# Mutating an antibody Fv against the minor tail subunit

The target is the minor tail subunit: MANLLYPKWKEALLQASANSSLTGTVKVALVDTGTYTYSASHEFLSSLSGVVGTAQTIGTKTYTNGVFDGADVTYTAVTGATVEALVFYIDTGTAGTSRLVAYIDTGVTNLPITPNGGDINLSFNVAGIFAL

Starting Fv, with heavy chain (HC) and light chain (LC) each numbered sequentially: VH: QVQLVQSGAEVKKPGASVKVSCKASGYTFTTGQMSWVRQAPGQGLEWMGWISLNSGITSYNQKLQGRVTMTTDTSTSTAYMELRSLRSDDTAVYYCARQEDEDNEGFAYWGQGTLVTVSS VL: DIVMTQSPDSLAVSLGERATINCKSSQSLYFGYNKKDALTWYQQKPGQPPKLLIYWASTRESGVPDRFSGSGSGTDFTLTISSLQAEDVAVYYCQSLLSEDFTFGQGTKLEIK

Backbone model:
Amino acid sequence: MANLLYPKWKEALLQASANSSLTGTVKVALVDTGTYTYSASHEFLSSLSGVVGTAQTIGTKTYTNGVFDGADVTYTAVTGATVEALVFYIDTGTAGTSRLVAYIDTGVTNLPITPNGGDINLSFNVAGIFAL
Amino acid sequence: QVQLVQSGAEVKKPGASVKVSCKASGYTFTTGQMSWVRQAPGQGLEWMGWISLNSGITSYNQKLQGRVTMTTDTSTSTAYMELRSLRSDDTAVYYCARQEDEDNEGFAYWGQGTLVTVSS
Amino acid sequence: DIVMTQSPDSLAVSLGERATINCKSSQSLYFGYNKKDALTWYQQKPGQPPKLLIYWASTRESGVPDRFSGSGSGTDFTLTISSLQAEDVAVYYCQSLLSEDFTFGQGTKLEIK
């Protein structure tokens, strides 16, 4: 299973840093893995390349038993490269301070997907998106 | 057009607290960040911290951690900065500042500044 | 923590001549997100808040005269005023917008010689 949690997020969680909670605004970026390569050293959105379309806020979030889940996400009128992964991040209003949380390339309905100018609707596994 | 209007000048004694307000108009207060920057007389700019307007997440300059609290009130489009346990070297002009949008991350908008004087 | 170091601390330049201000960061300011450097320049005149001049190292803010330009990348950046005008007398600051540390340089005072 390729649910890769960013180590820098786990580091922030272990210290109870203010910029680590998933209770605020969490966004999901569509990512072309031909452009972006996950790195354990990546900490903020400033390191994320290959974003396709516009990142969307995930709603109806739950945290039960350390499992993060949320509502399906829709991306409107998407064009660009084939999307192979999702990156979840805490949105603080700027790329330099928005913390990367998770890199997800499995367990998502319709991934990988090549945009055709229409909407992209993503559904997550009923068991949740990722767990600590 | 975007404006940031700050509360008026304050005179405080050492050990007191000060709370400076920054009211935004002509801009959506629900996204982005508000930063606070201070400038002691004859000195440079010191970044104090930021607060996310959509989440309330804060990050403070470590040199001020434990003495500063930043908050917002979205119903009035107002950001606040409170500095506690004031010392004479906290005498400064305090500014609120923010980015124009996600494509321009420089601080395009600044409040007029609030002079806080700390003297016995 | 990011340290931003400007040079010189002050300079005097004759009207119509070129002024050059340098800024060095303790770490790279490169954003993979948009392939630009997160370095900004501000002008501050006495009694006024700072005014944004340049963002993303080299992009001029709207309304800023053509004589102001930014250059550099990574850790080394330069603000250039190609033909100094009397109204350019000010203190100039660079700032990092990388990470959670929005540190300013110490400032460079520019005067007319």
């Amino acid at each position: 299973m390729a649910n890769l949690l960013y180590p820098k997020w786990k580091e922030a969680l272990l210290q109870a840093s203010a910029n680590s909670s998933l209770t605020g605004t969490v966004k999901v970026a569509l990512v072309d893995t031909g452009t972006y390569t996950y790195s354990a050293s990546h900490e903020f959105l400033s390191s994320l390349s290959g974003v396709v379309g516009t990142a969307q806020t995930i709603g109806t979030k739950t945290y039960t038993n350390g499992v993060f889940d949320g509502a399906d996400v829709t991306y409107t009128a998407v064009t660009g490269a084939t999307v192979e992964a999702l990156v979840f991040y805490i949105d603080t209003g700027t790329a330099g301070t928005s913390r990367l949380v998770a890199y997800i390339d499995t367990g998502v309905t319709n991934l990988p997907i090549t945009p055709n100018g229409g909407d992209i609707n993503l559904s997550f596994n009923v068991a949740g998106i990722f767990a600590l | 057009q975007v404006q940031l209007v700050q509360s008026g000048a304050e005179v405080k004694k050492p050990g007191a607290s000060v709370k400076v307000s920054c009211k935004a108009s002509g801009y959506t207060f629900t996204t982005g960040q508000m930063s606070w920057v201070r400038q002691a007389p004859g000195q440079g700019l010191e970044w104090m911290g930021w607060i996310s307007l959509n989440s309330g997440i804060t990050s403070y300059n470590q040199k001020l951690q434990g003495r500063v609290t930043m908050t917002t009130d979205t119903s009035t489009s107002t950001a606040y900065m409170e500095l506690r346990s004031l010392r004479s070297d906290d005498t400064a002009v305090y500014y609120c500042a923010r980015q124009e949008d996600e494509d321009n991350e420089g601080f395009a908008y600044w409040g007029q500044g609030t002079l806080v004087t700390v003297s016995s | 923590d990011i340290v931003m170091t400007q040079s010189p601390d002050s300079l005097a330049v004759s009207l119509g001549e070129r002024a050059t201000i340098n800024c060095k960061s303790s770490q790279s300011l490169y954003f993979g997100y948009n392939k630009k450097d997160a370095l900004t320049w501000y002008q501050q005149k006495p009694g006024q808040p700072p005014k944004l001049l340049i963002y993303w190292a080299s992009t001029r803010e709207s309304g800023v005269p053509d004589r102001f330009s930014g250059s550099g990348s990574g850790t080394d950046f330069t603000l250039t005023i190609s033909s100094l005008q009397a109204e350019d007398v000010a203190v100039y600051y660079c700032q990092s917008l990388l990470s959670e540390d929005f540190t300013f340089g110490q400032g460079t005072k520019l005067e007319i010689k």

Every structure and every effect on binding described here comes from a prediction model, and none has been measured.

## Trial 1: HC G32N

With HC G32N, the Fv is expected to be a weaker binder than the starting design. The glycine, in CDR-H1, only grazes target T92 and G93. With asparagine there, the model cannot place the antibody reliably. There may be little room for a side chain beside this target loop, but that is an inference. The starting design remains the current lead.

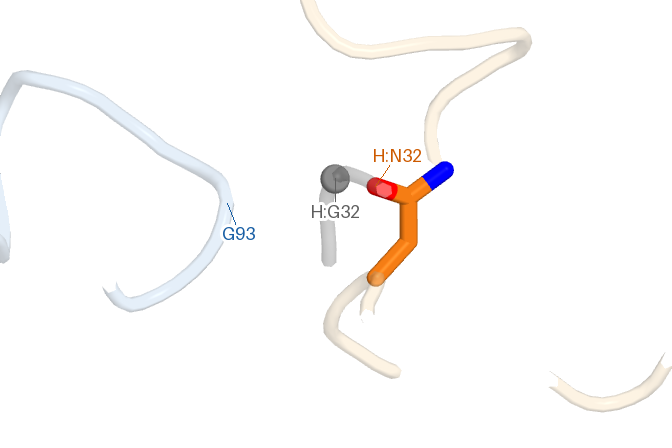
HC G32N near target G93, with the old side chain in gray, the new one in orange and target residues in blue. Throughout, dashed lines are the polar contacts of just the one model drawn; a bond that most other predictions lack is treated as absent in the text.

## Trial 2: HC Q33T + LC S99F + LC E100M

HC Q33T + LC S99F + LC E100M is expected to make a much weaker binder. In the current lead, HC Q33 hydrogen-bonds to target T92 and T97 and rests against T94. In CDR-L3, LC S99 and LC E100 both lie against target F44, and the glutamate also forms a hydrogen bond with target N19 and a salt bridge with target R99.

The variant has no trustworthy binding geometry. Threonine has less reach than glutamine, phenylalanine adds bulk, and methionine cannot form a salt bridge. Any of these could matter, and none of the three is kept.

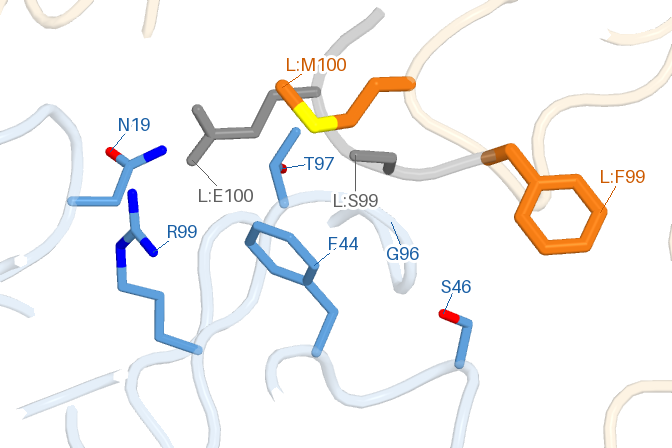
LC E100M and LC S99F with target N19, F44, S46, G96, T97 and R99.

## Trial 3: HC Q99Y + LC Y33K

A much weaker binder is expected from HC Q99Y + LC Y33K. HC Q99, in CDR-H3, has only marginal contact with target T94. LC Y33, in CDR-L1, lies against target L45, S46 and A95 and makes a backbone hydrogen bond with S46.

The mutated complex is too uncertain to interpret. Putting a charged lysine on a largely nonpolar patch is a plausible cause, though the new HC tyrosine could also crowd the interface. The current lead stands.

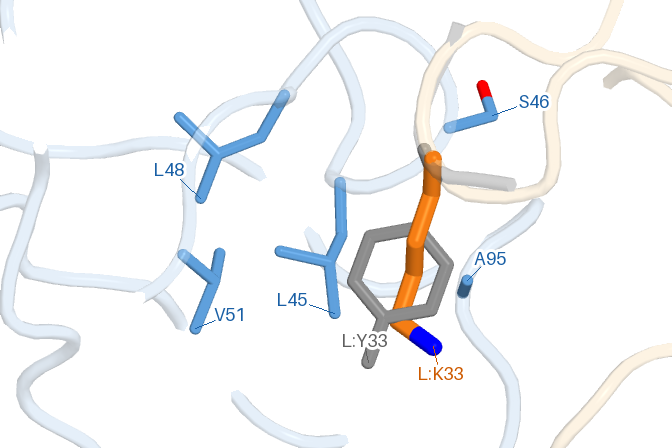
LC Y33K with target L45, S46, L48, V51 and A95.

## Trial 4: HC S55T

HC S55T is expected to give a much weaker binder. The serine, in CDR-H2, sits lightly against target G24, T25 and D91, and the threonine variant yields no dependable arrangement. Such faint contacts do not explain so large an effect, although a β-branched side chain might disturb the loop's shape. Serine stays.

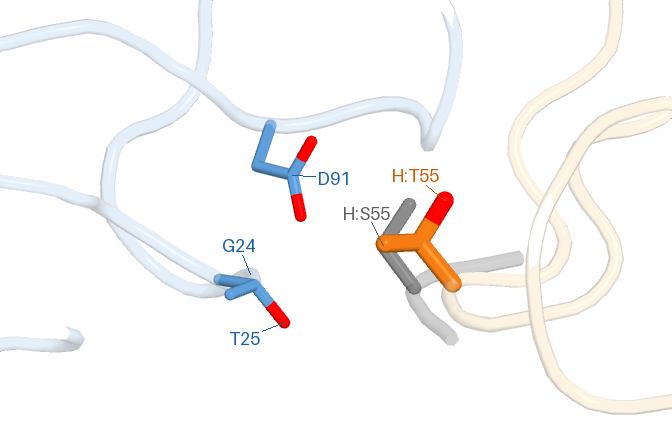
HC S55T beside target G24, T25 and D91.

## Trial 5: HC Q99M + HC E105P + LC S99G

The Fv carrying HC Q99M + HC E105P + LC S99G is expected to be a stronger binder. Methionine at HC 99 settles against target T94, which glutamine only brushed. Its flexible, nonpolar side chain may suit the threonine's methyl group.

The other mutations give up contacts. Proline at HC 105 loses the glutamate's hydrogen bond to the backbone of target A95. Glycine at LC 99 trades serine's packing against target F44 for slight contact with F44, G96 and T97. Elsewhere, HC I57 gains contact with target A18. The credit cannot be divided among the mutations, and all three enter the current lead.

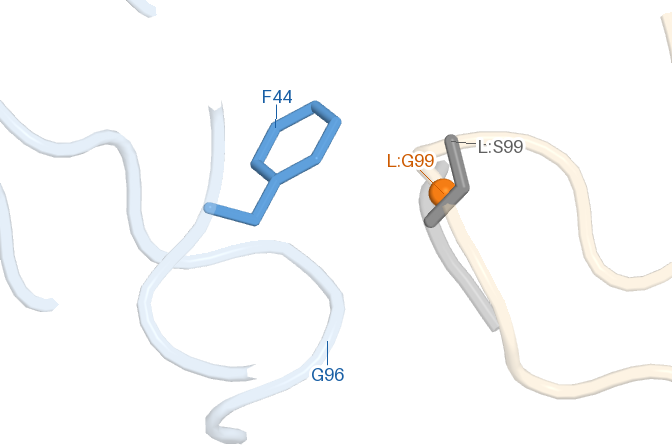
LC S99G near target F44 and G96.

## Trial 6: HC G56R + LC F102N

HC G56R + LC F102N is expected to produce a stronger binder than the current lead. Neither glycine nor arginine at HC 56 keeps a steady contact with the target, and asparagine at LC 102 loses the phenylalanine's contact with target T97.

The gains appear next to HC 56 in CDR-H2. HC N54 adds hydrogen bonds to target T25 and D91, and HC S55 adds one to the backbone of T25. This suggests that the loop seats itself better, although neither mutation is tested alone. Both are carried forward.

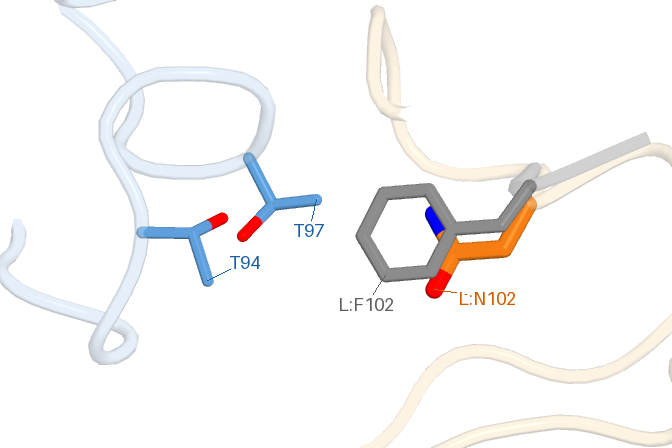
LC F102N near target T94 and T97.

## Trial 7: HC S52I + HC N54D + HC S55I

After HC S52I + HC N54D + HC S55I, the design is expected to be a much weaker binder. All three original residues hydrogen-bond to the target: HC S52 to the backbone of T92, HC N54 to T25 and D91, and HC S55 to the backbones of T25 and D91.

The model finds no convincing placement for the variant. The isoleucines lack hydroxyl groups, while aspartate removes a hydrogen-bond donor and brings negative charge toward target D91. Together they probably dismantle the polar network, and they are discarded.

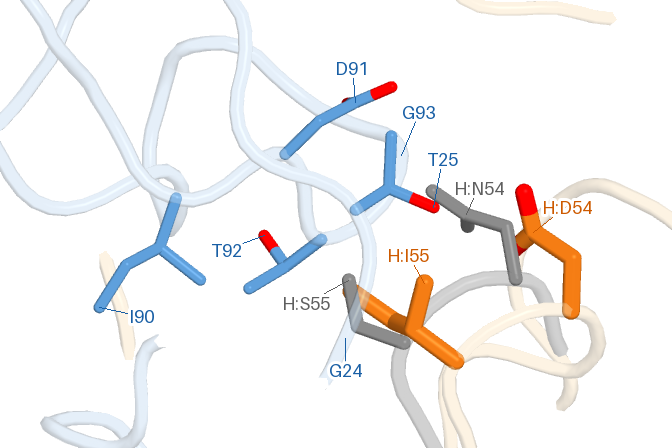
HC N54D and HC S55I, laid onto the earlier design's pose, with target G24, T25, D91 and T92.

## Trial 8: LC G32A

With LC G32A, a stronger binder is expected. This CDR-L1 position keeps its backbone hydrogen bond with target S46, and the new methyl group lies against S47 in the same target helix. Alanine seems to fill a small space without disturbing the backbone pairing, and it may also stiffen the loop. The variant becomes the current lead.

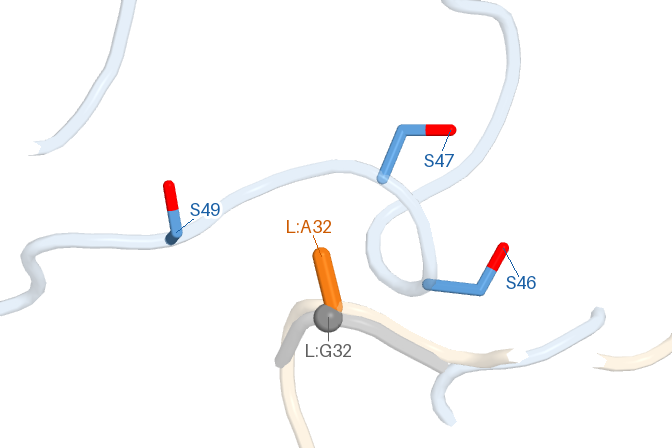
LC G32A with target S46, S47 and S49.

## Trial 9: HC Q33S + LC L97I

HC Q33S + LC L97I is expected to yield a weaker binder. HC Q33 hydrogen-bonds to target T97 and the backbone of T92 and contacts T94, whereas serine holds none of these. Isoleucine at LC 97 loses the leucine's glancing contact with target G96.

HC W50 and HC S52 also let go of target T92, and a new hydrogen bond from HC E102 to target T94 apparently does not compensate. As in trial 2, shortening HC 33 is a likely contributor, but it is not isolated. The current lead is unchanged.

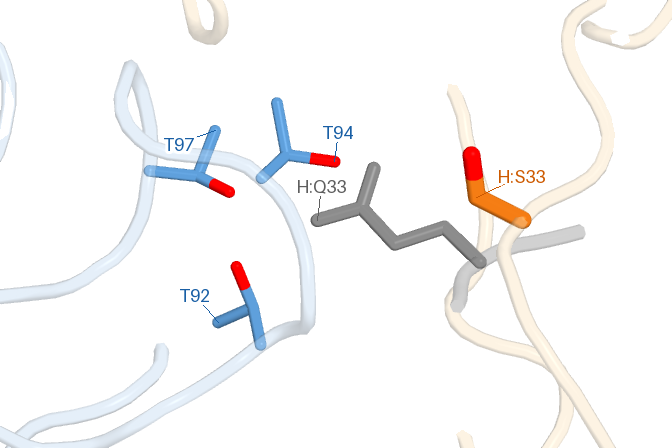
HC Q33S with target T92, T94 and T97.

## Trial 10: LC Y33D

LC Y33D is expected to leave the Fv a much weaker binder. In the current lead, the tyrosine covers target L45, S46, L48, V51 and A95, and its backbone hydrogen-bonds with S46 and L48. With aspartate, the binding mode becomes uncertain.

This single mutation shows that the position matters in the model. A short, charged side chain presumably cannot replace an aromatic ring on this hydrophobic surface, so tyrosine is retained.

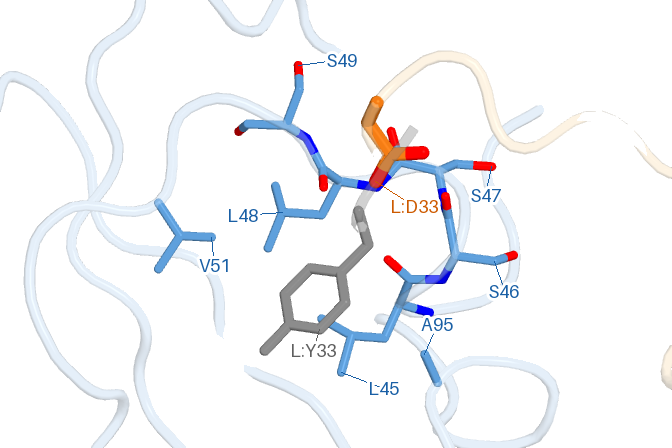
LC Y33D, laid onto the earlier design's pose, with target L45, S46, L48, V51 and A95.

## Trial 11: LC F31L + LC Y33S + LC L97N

The combination LC F31L + LC Y33S + LC L97N is expected to be a much weaker binder. It removes the LC F31 ring from target S46, A95 and G96, takes the LC Y33 ring off its hydrophobic patch, and makes LC 97 polar near target G96.

No reliable complex emerges. Losing the tyrosine could be enough, given trial 10, so little can be concluded about the other two mutations. All are dropped.

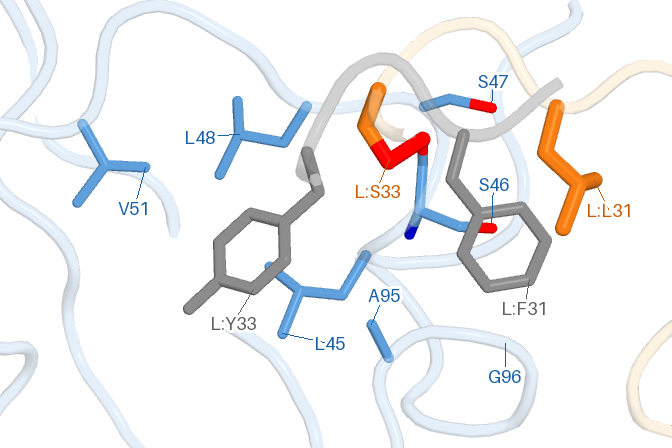
LC Y33S and LC F31L with target L45, S46, L48, V51, A95 and G96.

## Trial 12: LC N34I

A weaker binder is expected with LC N34I. The asparagine just reaches target A95, while isoleucine makes no lasting target contact, and HC E102 gains contact with target T94. These small shifts do not account for the result. Asparagine may help shape CDR-L1, and it stays.

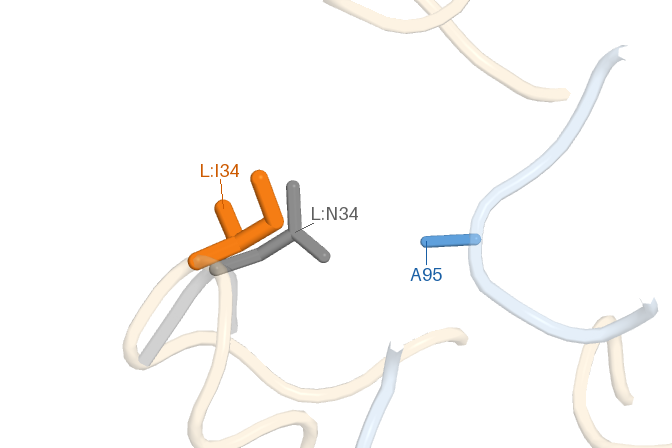
LC N34I near target A95.

## Trial 13: LC F31Y + LC G99K

With LC F31Y + LC G99K, the Fv is expected to be a weaker binder. Tyrosine keeps the phenylalanine's contacts with target S46, A95 and G96 and adds a hydrogen bond to the G96 backbone. Lysine leans on target F44 but loses the backbone hydrogen bond that LC G99 makes with G96 in the current lead.

LC E100 gains contact with target T97, while LC Y33 loses its backbone bond with target L48. The lost backbone pairing may outweigh the additions, though the two mutations cannot be judged separately. Neither is adopted.

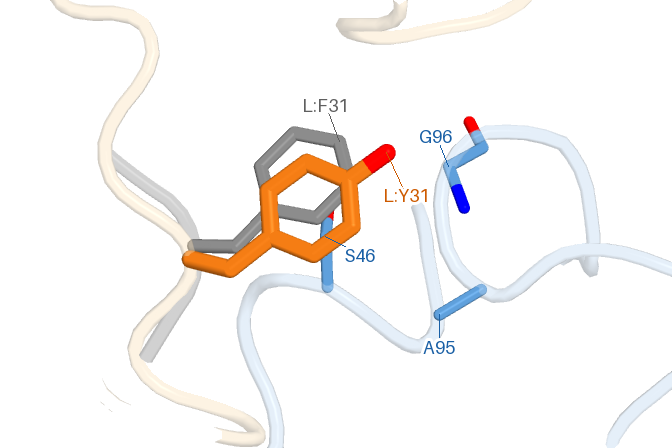
LC F31Y with target S46, A95 and G96.

## Trial 14: HC I57F

HC I57F is expected to make a much weaker binder. Isoleucine, in CDR-H2, nestles against target A18, N19 and T92. Phenylalanine keeps N19 but otherwise contacts S21, G24 and I90.

Losses spread across both chains: HC Q33 no longer rests on target T94, HC N54 loses a hydrogen bond to target D91, and LC E100 loses its bond to target N19. The larger ring probably nudges the antibody out of register, so isoleucine remains.

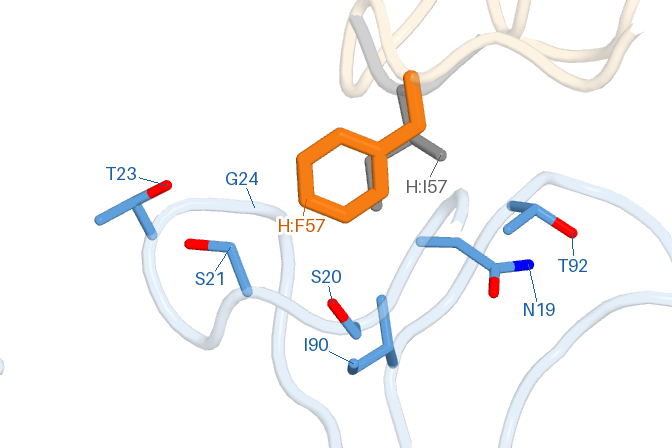
HC I57F with target N19, S21, G24, I90 and T92.

## Trial 15: HC T58H

With HC T58H, the Fv is expected to be about as strong a binder as the current lead. Histidine makes fuller contact with target A18 than threonine does, and HC Q33 gains a hydrogen bond to target T92. The extra contacts bring no clear predicted benefit, and the mutation is not kept.

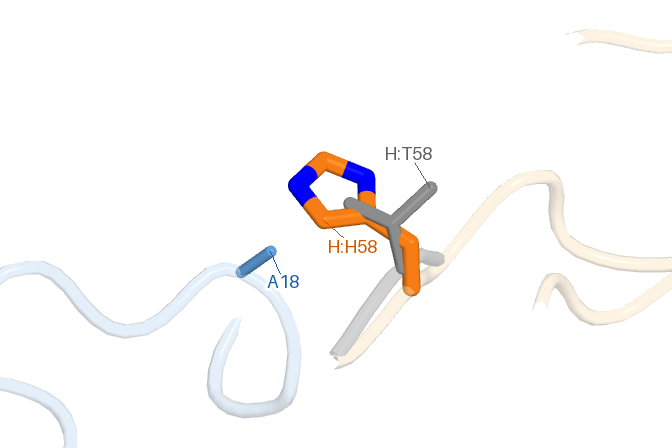
HC T58H beside target A18.

## The final design

The best design is the one from trial 8, carrying HC G56R + HC Q99M + HC E105P + LC G32A + LC S99G + LC F102N. It is expected to be a much stronger binder than the starting Fv, and its interface is predicted with confidence.

Final sequence: VH: QVQLVQSGAEVKKPGASVKVSCKASGYTFTTGQMSWVRQAPGQGLEWMGWISLNSRITSYNQKLQGRVTMTTDTSTSTAYMELRSLRSDDTAVYYCARMEDEDNPGFAYWGQGTLVTVSS VL: DIVMTQSPDSLAVSLGERATINCKSSQSLYFAYNKKDALTWYQQKPGQPPKLLIYWASTRESGVPDRFSGSGSGTDFTLTISSLQAEDVAVYYCQSLLGEDNTFGQGTKLEIK

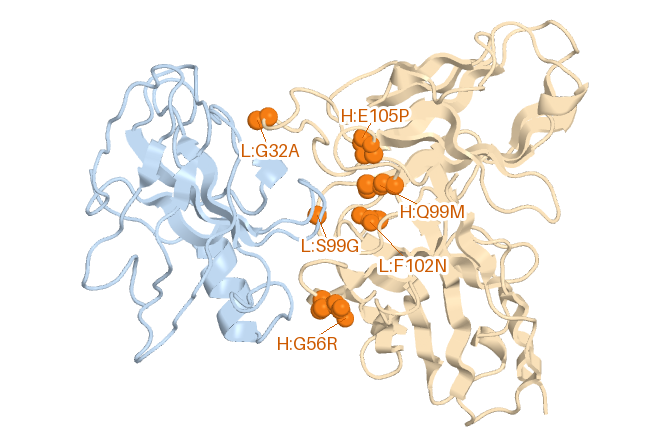
The whole final complex, with the target in pale blue, the binder in pale orange and side chains that differ from the start as orange spheres.

## What this target wants from a binder

At the target's threonine-rich loop from D91 to T97, the predictions favor hydrogen-bonding side chains with suitable reach: HC Q33 for T92 and T97, HC S52 for T92, and HC N54 for D91 and nearby T25, with serine retained at HC 55. Nonpolar contact comes from HC W50, HC M99 and HC I57, the last of which also meets target A18 and N19.

Around target L45 to V51, they favor the aromatic LC Y33, flanked by LC F31 and a small alanine at LC 32, with backbone hydrogen bonds to target S46 and L48. In CDR-L3, the best design pairs the LC G99 backbone with target G96 and sets the acidic LC E100 against target N19, F44 and R99, although neither position is tested alone.

The predictions argue against charged or small residues at LC 33, an aromatic ring at HC 57, β-branching at HC 55, asparagine at HC 32 and isoleucine at LC 34. More tentatively, they disfavor shortening HC 33 or enlarging LC 99. Added contact appears most useful when it leaves the existing hydrogen bonds intact.